Student: The target is cold shock protein CspA from Staphylococcus aureus: MKQGTVKWFNAEKGFGFIEVEGENDVFVHFSAINQDGYKSLEEGQAVEFEVVEGDRGPQAANVVKL

The starting antibody Fv, each chain numbered sequentially, is: VH: QVQLVQSGAEVKKPGSSVKVSCKASGGSIRKSFISWVRQAPGQGLEWMGWILSVYGLTNYAQKFQGRVIITADESSNTAYMELNSLKSEDTAVYYCAKEDNSGLLKKKKKFNNALEIWGQGTMVTVSS VL: DIVLTQTPLSLPVSLGDQASISCRSSQSLVISDGYSSLHWYLQKPGQSPKLLIYKVSNRFSGVPDRFSGSGSGTDFTLKISRVEAEDLGVYFCSQYAYTMEYTFGAGTKLELK

Computed backbone of the complex, before any changes:
Amino acid sequence: MKQGTVKWFNAEKGFGFIEVEGENDVFVHFSAINQDGYKSLEEGQAVEFEVVEGDRGPQAANVVKL
Amino acid sequence: QVQLVQSGAEVKKPGSSVKVSCKASGGSIRKSFISWVRQAPGQGLEWMGWILSVYGLTNYAQKFQGRVIITADESSNTAYMELNSLKSEDTAVYYCAKEDNSGLLKKKKKFNNALEIWGQGTMVTVSS
Amino acid sequence: DIVLTQTPLSLPVSLGDQASISCRSSQSLVISDGYSSLHWYLQKPGQSPKLLIYKVSNRFSGVPDRFSGSGSGTDFTLKISRVEAEDLGVYFCSQYAYTMEYTFGAGTKLELK
Repeated sequence: MKQGTVKWFNAEKGFGFIEVEGENDVFVHFSAINQDGYKSLEEGQAVEFEVVEGDRGPQAANVVKL
Repeated sequence: QVQLVQSGAEVKKPGSSVKVSCKASGGSIRKSFISWVRQAPGQGLEWMGWILSVYGLTNYAQKFQGRVIITADESSNTAYMELNSLKSEDTAVYYCAKEDNSGLLKKKKKFNNALEIWGQGTMVTVSS
Repeated sequence: DIVLTQTPLSLPVSLGDQASISCRSSQSLVISDGYSSLHWYLQKPGQSPKLLIYKVSNRFSGVPDRFSGSGSGTDFTLKISRVEAEDLGVYFCSQYAYTMEYTFGAGTKLELK
């Protein structure tokens, strides 16, 4: 489990990046957001998540807004 | 202002490949979505894919998946589109286009996702 | 896939006329921030497309105020209050909502009668 802050999220394209202190930014797809309805994040949103290996490298999974 | 200048027209045989360049001036491509859009003679616009080179990300339209490769060279500020296994129906003008990058540069700005700046186009003719 | 249907495909006008172009989406284009992801481009003869209006109704820099966009959900309209010679060409609507792909309407050719 990691904590980070949403660096940016493009709602139309359905993806963004999470900033983690002292680490590389982590890719997040909207489908990884643990939320009912339309899944989106806002810049500056604190999140908790897991890192999994995706087709294009590490990405966020089970993203929960804090 | 940002300008996009593309490589010159090309004539190709079926089965070959083409690689079109798109050089930006007046601003870096690194934090911008750069799309490639084509237009067959007398027809509409067809999106092929984009690159976001700062993260090494690409996204291709399903129609072109497996045939198109979009790359960027940040040191030369140039994006490239390579289309393989060319057919006569690939005859078109190929455009590069840049989105506004304020969503990546300025806090609390929203992405507009529109293609704001377009290159002049590159005619690719595929004929026997 | 989201399909954008433009009508009419050809719109003959006289200079000074009001023109209206329709773009209909097969699915709602409303996104999480309440805005619709629909854009309008003009391609003049022999030129690259140029952005006119983004997110339904926002005029891009340098676009005259005779151009206006409206609509929501699935139905969108571009209006030109007084057509000038420089407005002739092909108008395209486009979207990037709910898919990972841009799609474009087939275009509307604005031409002199």

Every structure and effect here is predicted, and none rests on a binding measurement.

What comes of swapping VH S to H at position 53 and K to G at position 107?

Tutor: A predicted gain, so this mutant becomes the template. Position 53 makes no lasting target contact either way. In CDR-H3, K107 lies against target E43, while G107 hydrogen-bonds to it through the backbone, as VH K108 did before. Glycine's flexibility may help, but neither swap is tested alone.

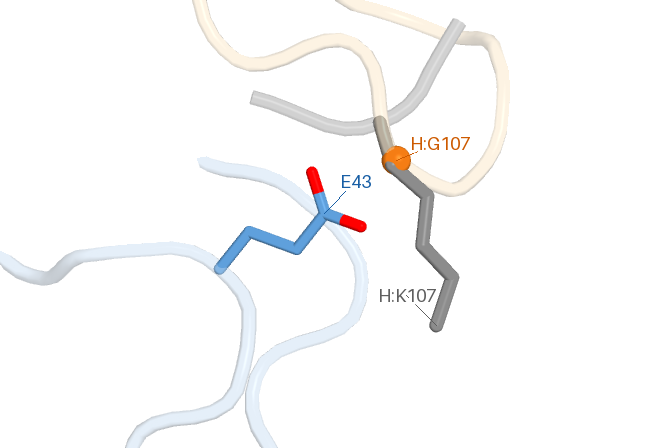
VH K to G at position 107 beside target E43, with the old side chain gray, the new one orange and target residues blue. Each close-up shows one of several predicted models, with close polar atoms joined by dashes; a bond that most other predictions lack is treated as absent in the text.

Student: What about VH F to Y at position 33, with VL Y to H at position 102?

Tutor: That is a large predicted loss. VH F33 rests against target K13 and F15, and VL Y102 grazes K13. The mutant cannot be placed reliably, so its contacts offer no explanation.

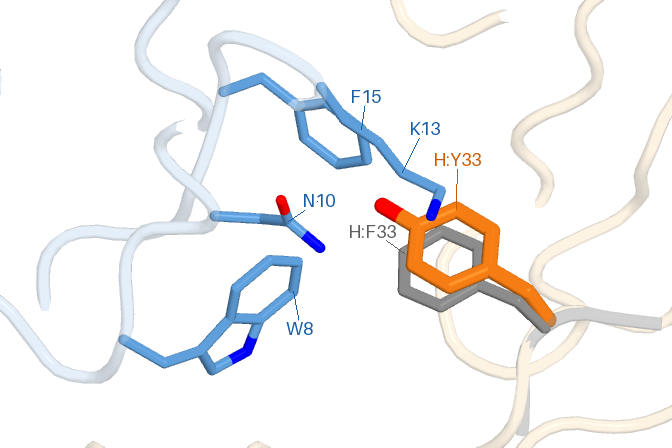
VH F to Y at position 33, laid onto the earlier pose, with target W8, N10, K13 and F15.

Student: And VH V to L at position 54, with VL A to G at position 97 and M to K at position 100?

Tutor: These bring a predicted gain and are carried forward as the new template. VL M100 has no steady partner, whereas K100 in CDR-L3 hydrogen-bonds to target Y38 and the A11 backbone and lies along E12 and F30. Lysine suits such a spot, with a greasy stem and a hydrogen-bonding tip. VH L54 just brushes target R56, and VL position 97 still skims E12. The pose shifts, moving VH L52 and Y55 off target W8 and onto F15, with Y55 also reaching F27. The lysine is a plausible contributor, though it is not isolated.

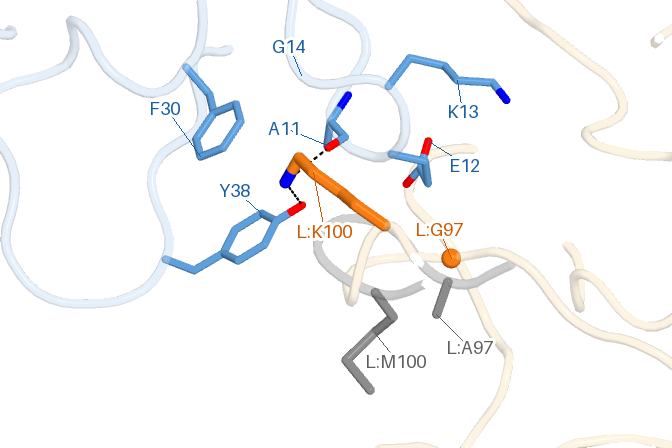
VL M to K at position 100 and A to G at position 97, the old binder laid onto the new pose, with target A11, E12, F30 and Y38.

Student: Suppose VH takes W to Y at position 50 and L to F at position 57, and VL takes Y to W at position 98?

Tutor: The result is a predicted loss. VH Y50 still meets target K13, VH F57 keeps F15 and F27 while adding H29, and VL W98 keeps A11, E12 and Y38. These contacts do not explain the decline.

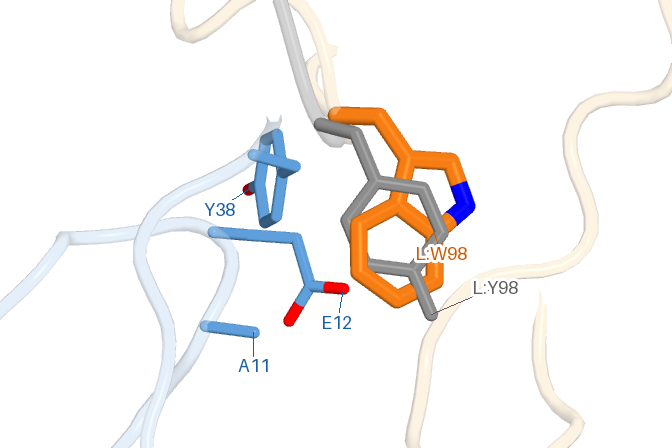
VL Y to W at position 98, with target A11, E12 and Y38.

Student: How about VH E to Q at position 99 and VL I to V at position 31?

Tutor: A predicted loss. The salt bridge from VH E99 to target K13 becomes a hydrogen bond with neutral glutamine, while VL V31 still touches target E12. Giving up the charge pairing is a likely cost, though VH K109 also leaves target W8 and N10.

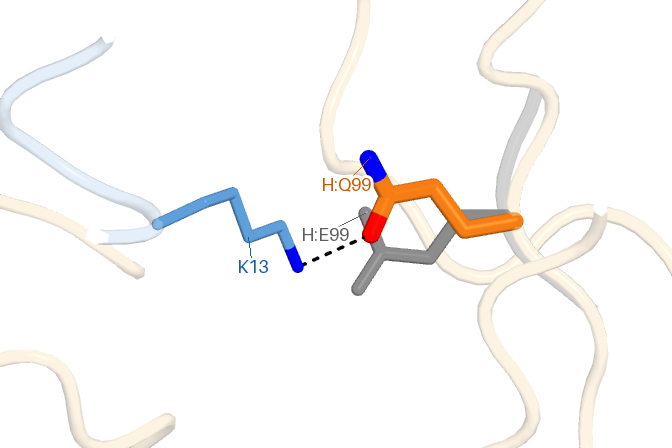
VH E to Q at position 99, with target K13.

Student: What of VH L to E at position 54, with VL I to Y at position 31 and K to M at position 100?

Tutor: The predicted loss is large. VL M100 only skims target K13 and F15, and cannot replace lysine's hydrogen bonds to A11 and Y38. VL Y31 stays against target E12, and VH E54 drops the faint contact with R56. The pose moves, taking VH Y55 off target F15 and F27. This fits a role for the lysine, without proving it.

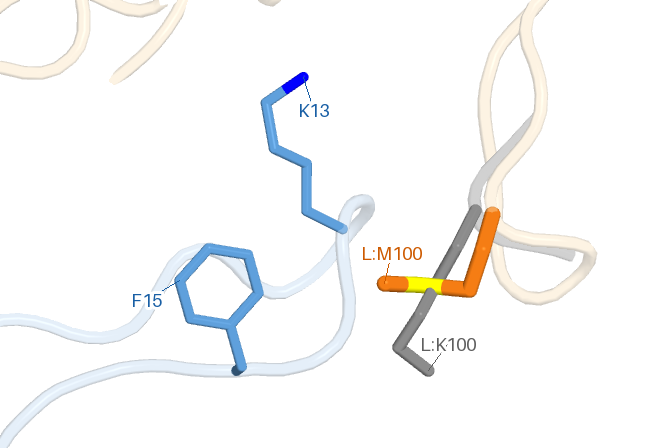
VL K to M at position 100, the old binder laid onto the new pose, with target K13 and F15.

Student: And VH F to E at position 33 and L to I at position 57, plus VL Y to W at position 98?

Tutor: Together they give a large predicted loss. VH E33 forms a salt bridge with target K13 but leaves F15. VH I57 trades target F15 for H29, and VL W98 retains only Y38. VH Y55 loses F15 too, so the new charge pair may not make up for poorer cover of that ring.

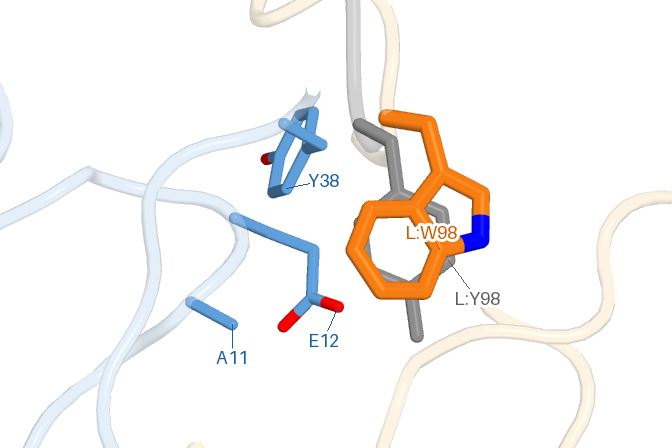
VL Y to W at position 98, with target A11, E12 and Y38.

Student: What follows from VH Y to N at position 55 and E to L at position 99, with VL Y to A at position 98?

Tutor: A large predicted loss, with no dependable pose. The swaps remove the ring over target F15, F17 and F27, the charge facing K13, and the ring beside A11, E12 and Y38. Their effects cannot be separated.

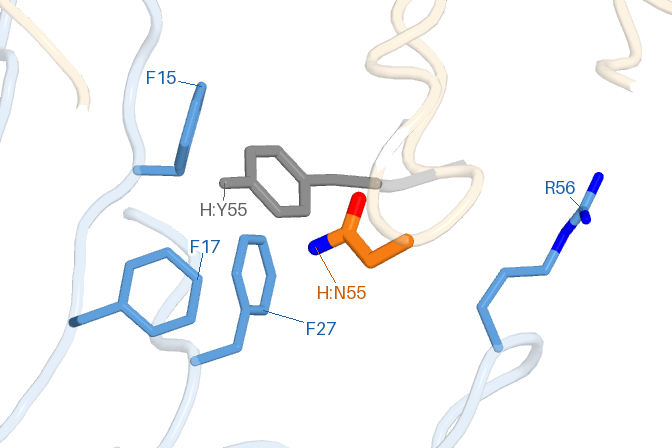
VH Y to N at position 55, with target F15, F17, F27 and R56.

Student: What if it is VH Y to A at position 55, with VL Y to W at position 102?

Tutor: This mutant shows a large predicted loss. In a shifted pose, VH A55 keeps target F17 but not F15 or F27, and VL W102 lacks the tyrosine's light touch on K13. Alanine is probably too small to span the target's aromatic patch.

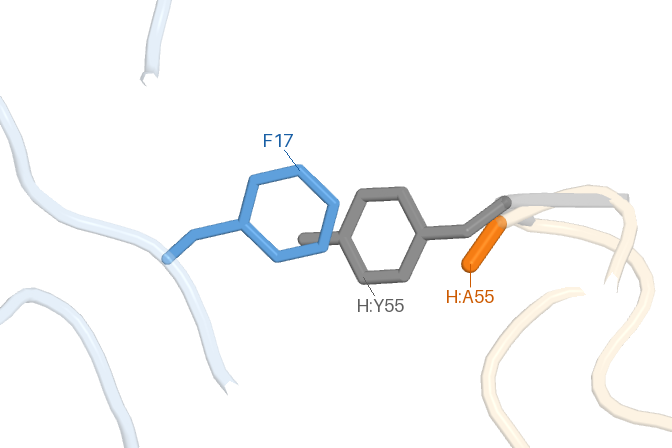
VH Y to A at position 55, the old binder laid onto the new pose, with target F17.

Student: How do VH L to Q at position 54 and K to T at position 109 fare, with VL G to D at position 97?

Tutor: They amount to a large predicted loss. VH K109 lies against target W8 and bonds to N10 through its backbone, whereas T109 hydrogen-bonds to E43. VH Q54 brushes target K7 instead of R56. VL D97 puts a negative charge near target E12, which may be unfavorable. The pose shifts, and VH L52 and Y55 both leave target F15.

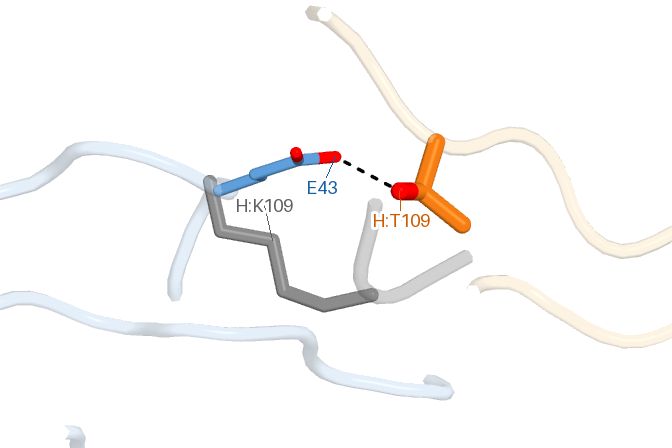
VH K to T at position 109, the old binder laid onto the new pose, with target E43.

Student: And VH K to F at position 109, with VL Y to R at position 98?

Tutor: The prediction is essentially unchanged, so the template stays. VH F109 keeps target W8, gives up the N10 bond and adds F15. VL R98 leaves target A11 and E12 but still lies against Y38, with its backbone bond intact. Both positions seem to allow some variety.

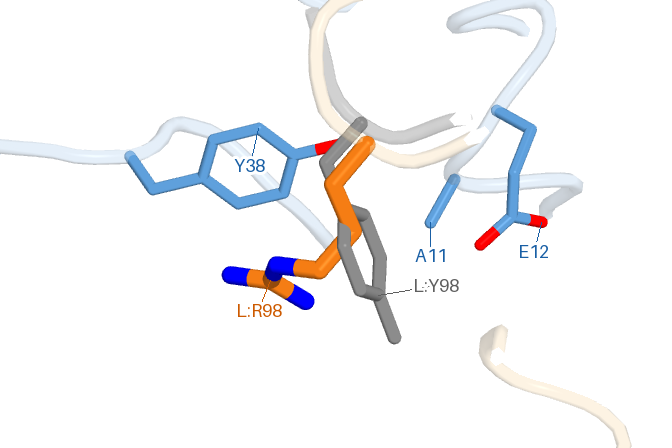
VL Y to R at position 98, with target A11, E12 and Y38.

Student: What about VH Y to Q at position 55 and K to L at position 109, with VL K to F at position 100?

Tutor: A large loss is predicted, and the pose is too uncertain to read. Glutamine lacks the ring that covers target F15, F17 and F27, and phenylalanine lacks the tip that bonds to A11 and Y38. Those are possible causes, as is the swap beside target W8.

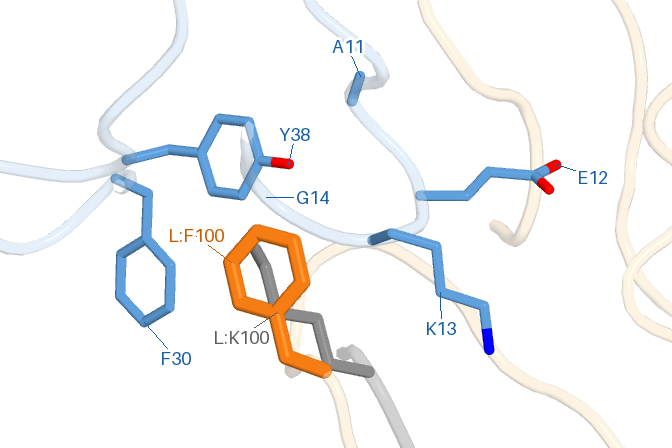
VL K to F at position 100, with target A11, E12, F30 and Y38.

Student: Does VH F to L at position 33, with VL Y to F at position 98, alter things?

Tutor: It is a predicted tie. VH L33 keeps target K13 but not F15. VL F98 still meets target A11, E12 and Y38, without the backbone bond. So neither that bond nor a ring at VH position 33 looks essential.

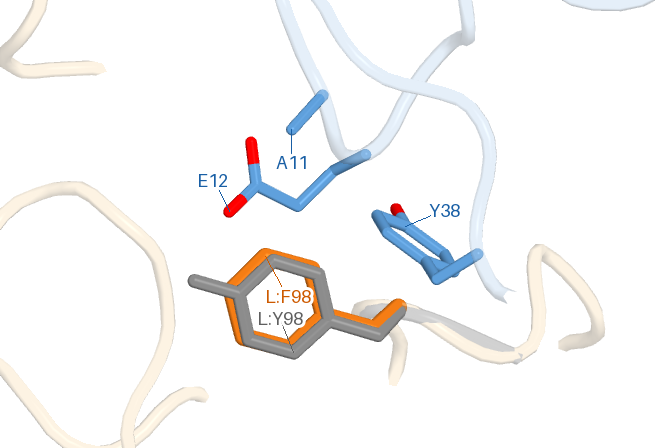
VL Y to F at position 98, with target A11, E12 and Y38.

Student: And in VL, G to L at position 97 and Y to N at position 98?

Tutor: Here the predicted loss is large. VL L97 has no lasting contact, and N98 touches and hydrogen-bonds to target Y38 but leaves A11 and E12. VL S32 loses its backbone bond to target E12, while VL T99 gains one. Leucine's bulk in place of glycine may rearrange the loop.

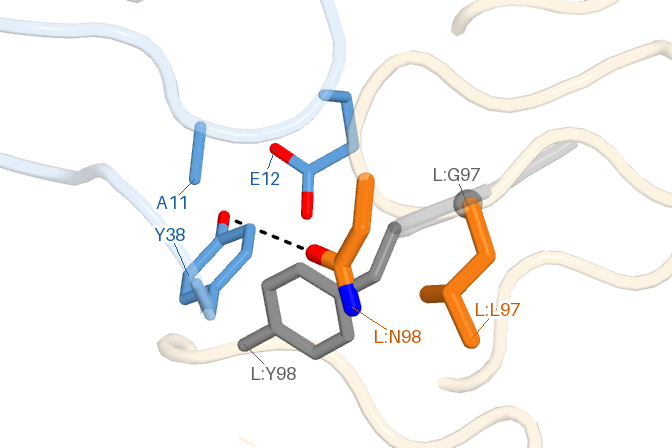
VL G to L at position 97 and Y to N at position 98, with target A11, E12 and Y38.

Student: What does VH N to D at position 113 do, with VL Y to L at position 98?

Tutor: Neither a gain nor a loss is predicted. VH N113 only grazes target E12 and K13, and D113 grazes just K13. VL L98 reproduces the tyrosine's contacts, suggesting that aromaticity is optional there.

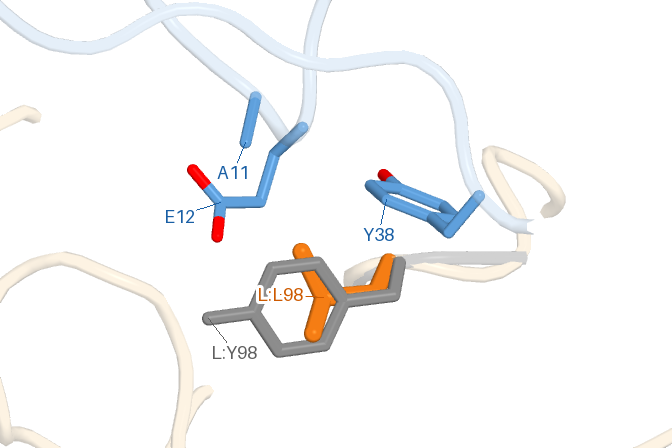
VL Y to L at position 98, with target A11, E12 and Y38.

Student: How about VH T to E at position 58, with VL S to D at position 36 and G to A at position 97?

Tutor: That gives a predicted loss. VH position 58 and VL position 36 make no steady contact before or after, and VL A97 skims target E12 as glycine does. VL Y98, however, slips off target A11 and E12. The extra methyl may nudge the loop, but the added acids could also matter.

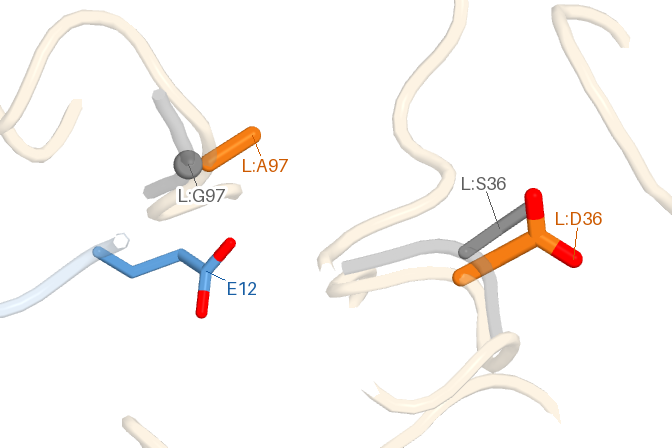
VL G to A at position 97 and S to D at position 36, with target E12.

Student: And VH F to Y at position 111, with VL Y to W at position 98?

Tutor: The prediction stays level. VH Y111 remains against target N10, leaves K13 and adds hydrogen bonds to N10 and E12. VL W98 holds only target Y38. Since tryptophan is tolerated here, it need not be the cause of the earlier losses that include it.

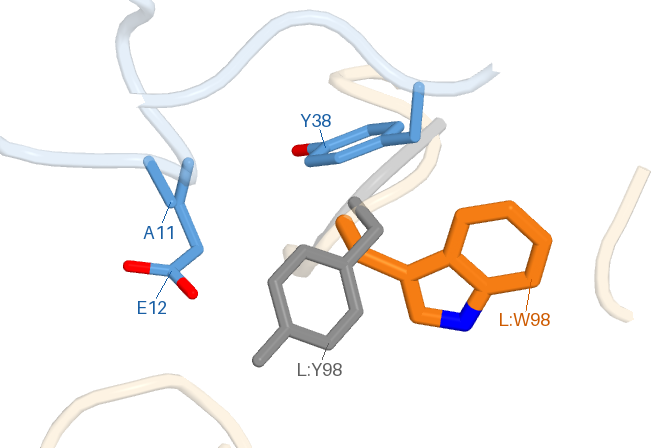
VL Y to W at position 98, with target A11, E12 and Y38.

Student: What comes of VH Y to V at position 55 and VL S to P at position 32?

Tutor: A predicted loss. VH V55 keeps target F27 but leaves F15 and F17. VL S32 hydrogen-bonds to target E12 through both side chain and backbone, whereas proline, with no hydroxyl or amide hydrogen, merely brushes it. Either swap could be responsible.

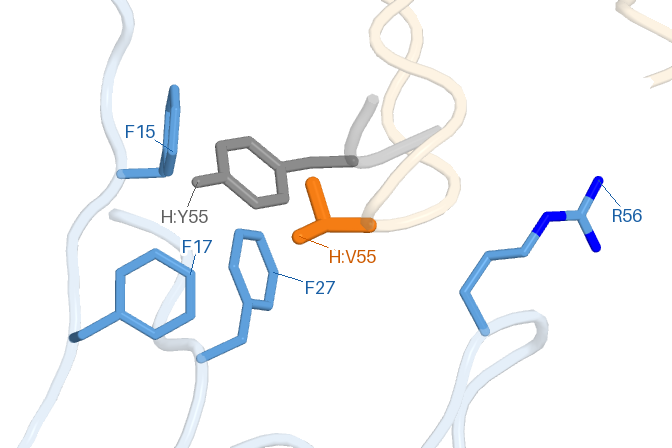
VH Y to V at position 55, with target F15, F17, F27 and R56.

Student: Which design is best overall?

Tutor: The template with VH H53, L54 and G107 and VL G97 and K100. It is a large predicted gain over the start, with a confidently modelled interface: VH: QVQLVQSGAEVKKPGSSVKVSCKASGGSIRKSFISWVRQAPGQGLEWMGWILHLYGLTNYAQKFQGRVIITADESSNTAYMELNSLKSEDTAVYYCAKEDNSGLLKGKKKFNNALEIWGQGTMVTVSS VL: DIVLTQTPLSLPVSLGDQASISCRSSQSLVISDGYSSLHWYLQKPGQSPKLLIYKVSNRFSGVPDRFSGSGSGTDFTLKISRVEAEDLGVYFCSQYGYTKEYTFGAGTKLELK

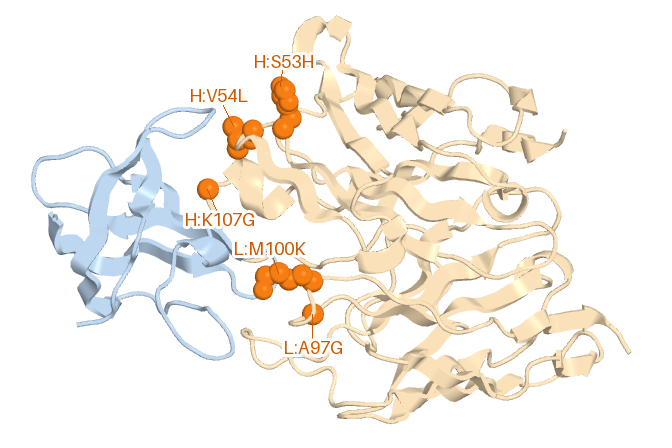
The final complex, target pale blue and binder pale orange, with side chains that differ from the start as orange spheres.

Student: So what does CspA want from a binder?

Tutor: The predictions favor hydrophobic cover for target F15, F17 and F27, from a large ring at VH Y55 flanked by L52 and L57. Target K13 suits an acid at VH position 99, with VH F33 and W50 alongside. The target's A11 and E12 loop and Y38 suit hydrogen-bonding partners, notably VL S32, Y96 and the long K100. VL position 98 accepts several sizeable side chains against Y38, and VH positions 109 and 111 allow some variety near target W8 and N10.

The predictions argue against shrinking VH Y55, neutralizing VH E99, making VL K100 hydrophobic or enlarging VL G97. Each warning is an inference, since those swaps always come with others.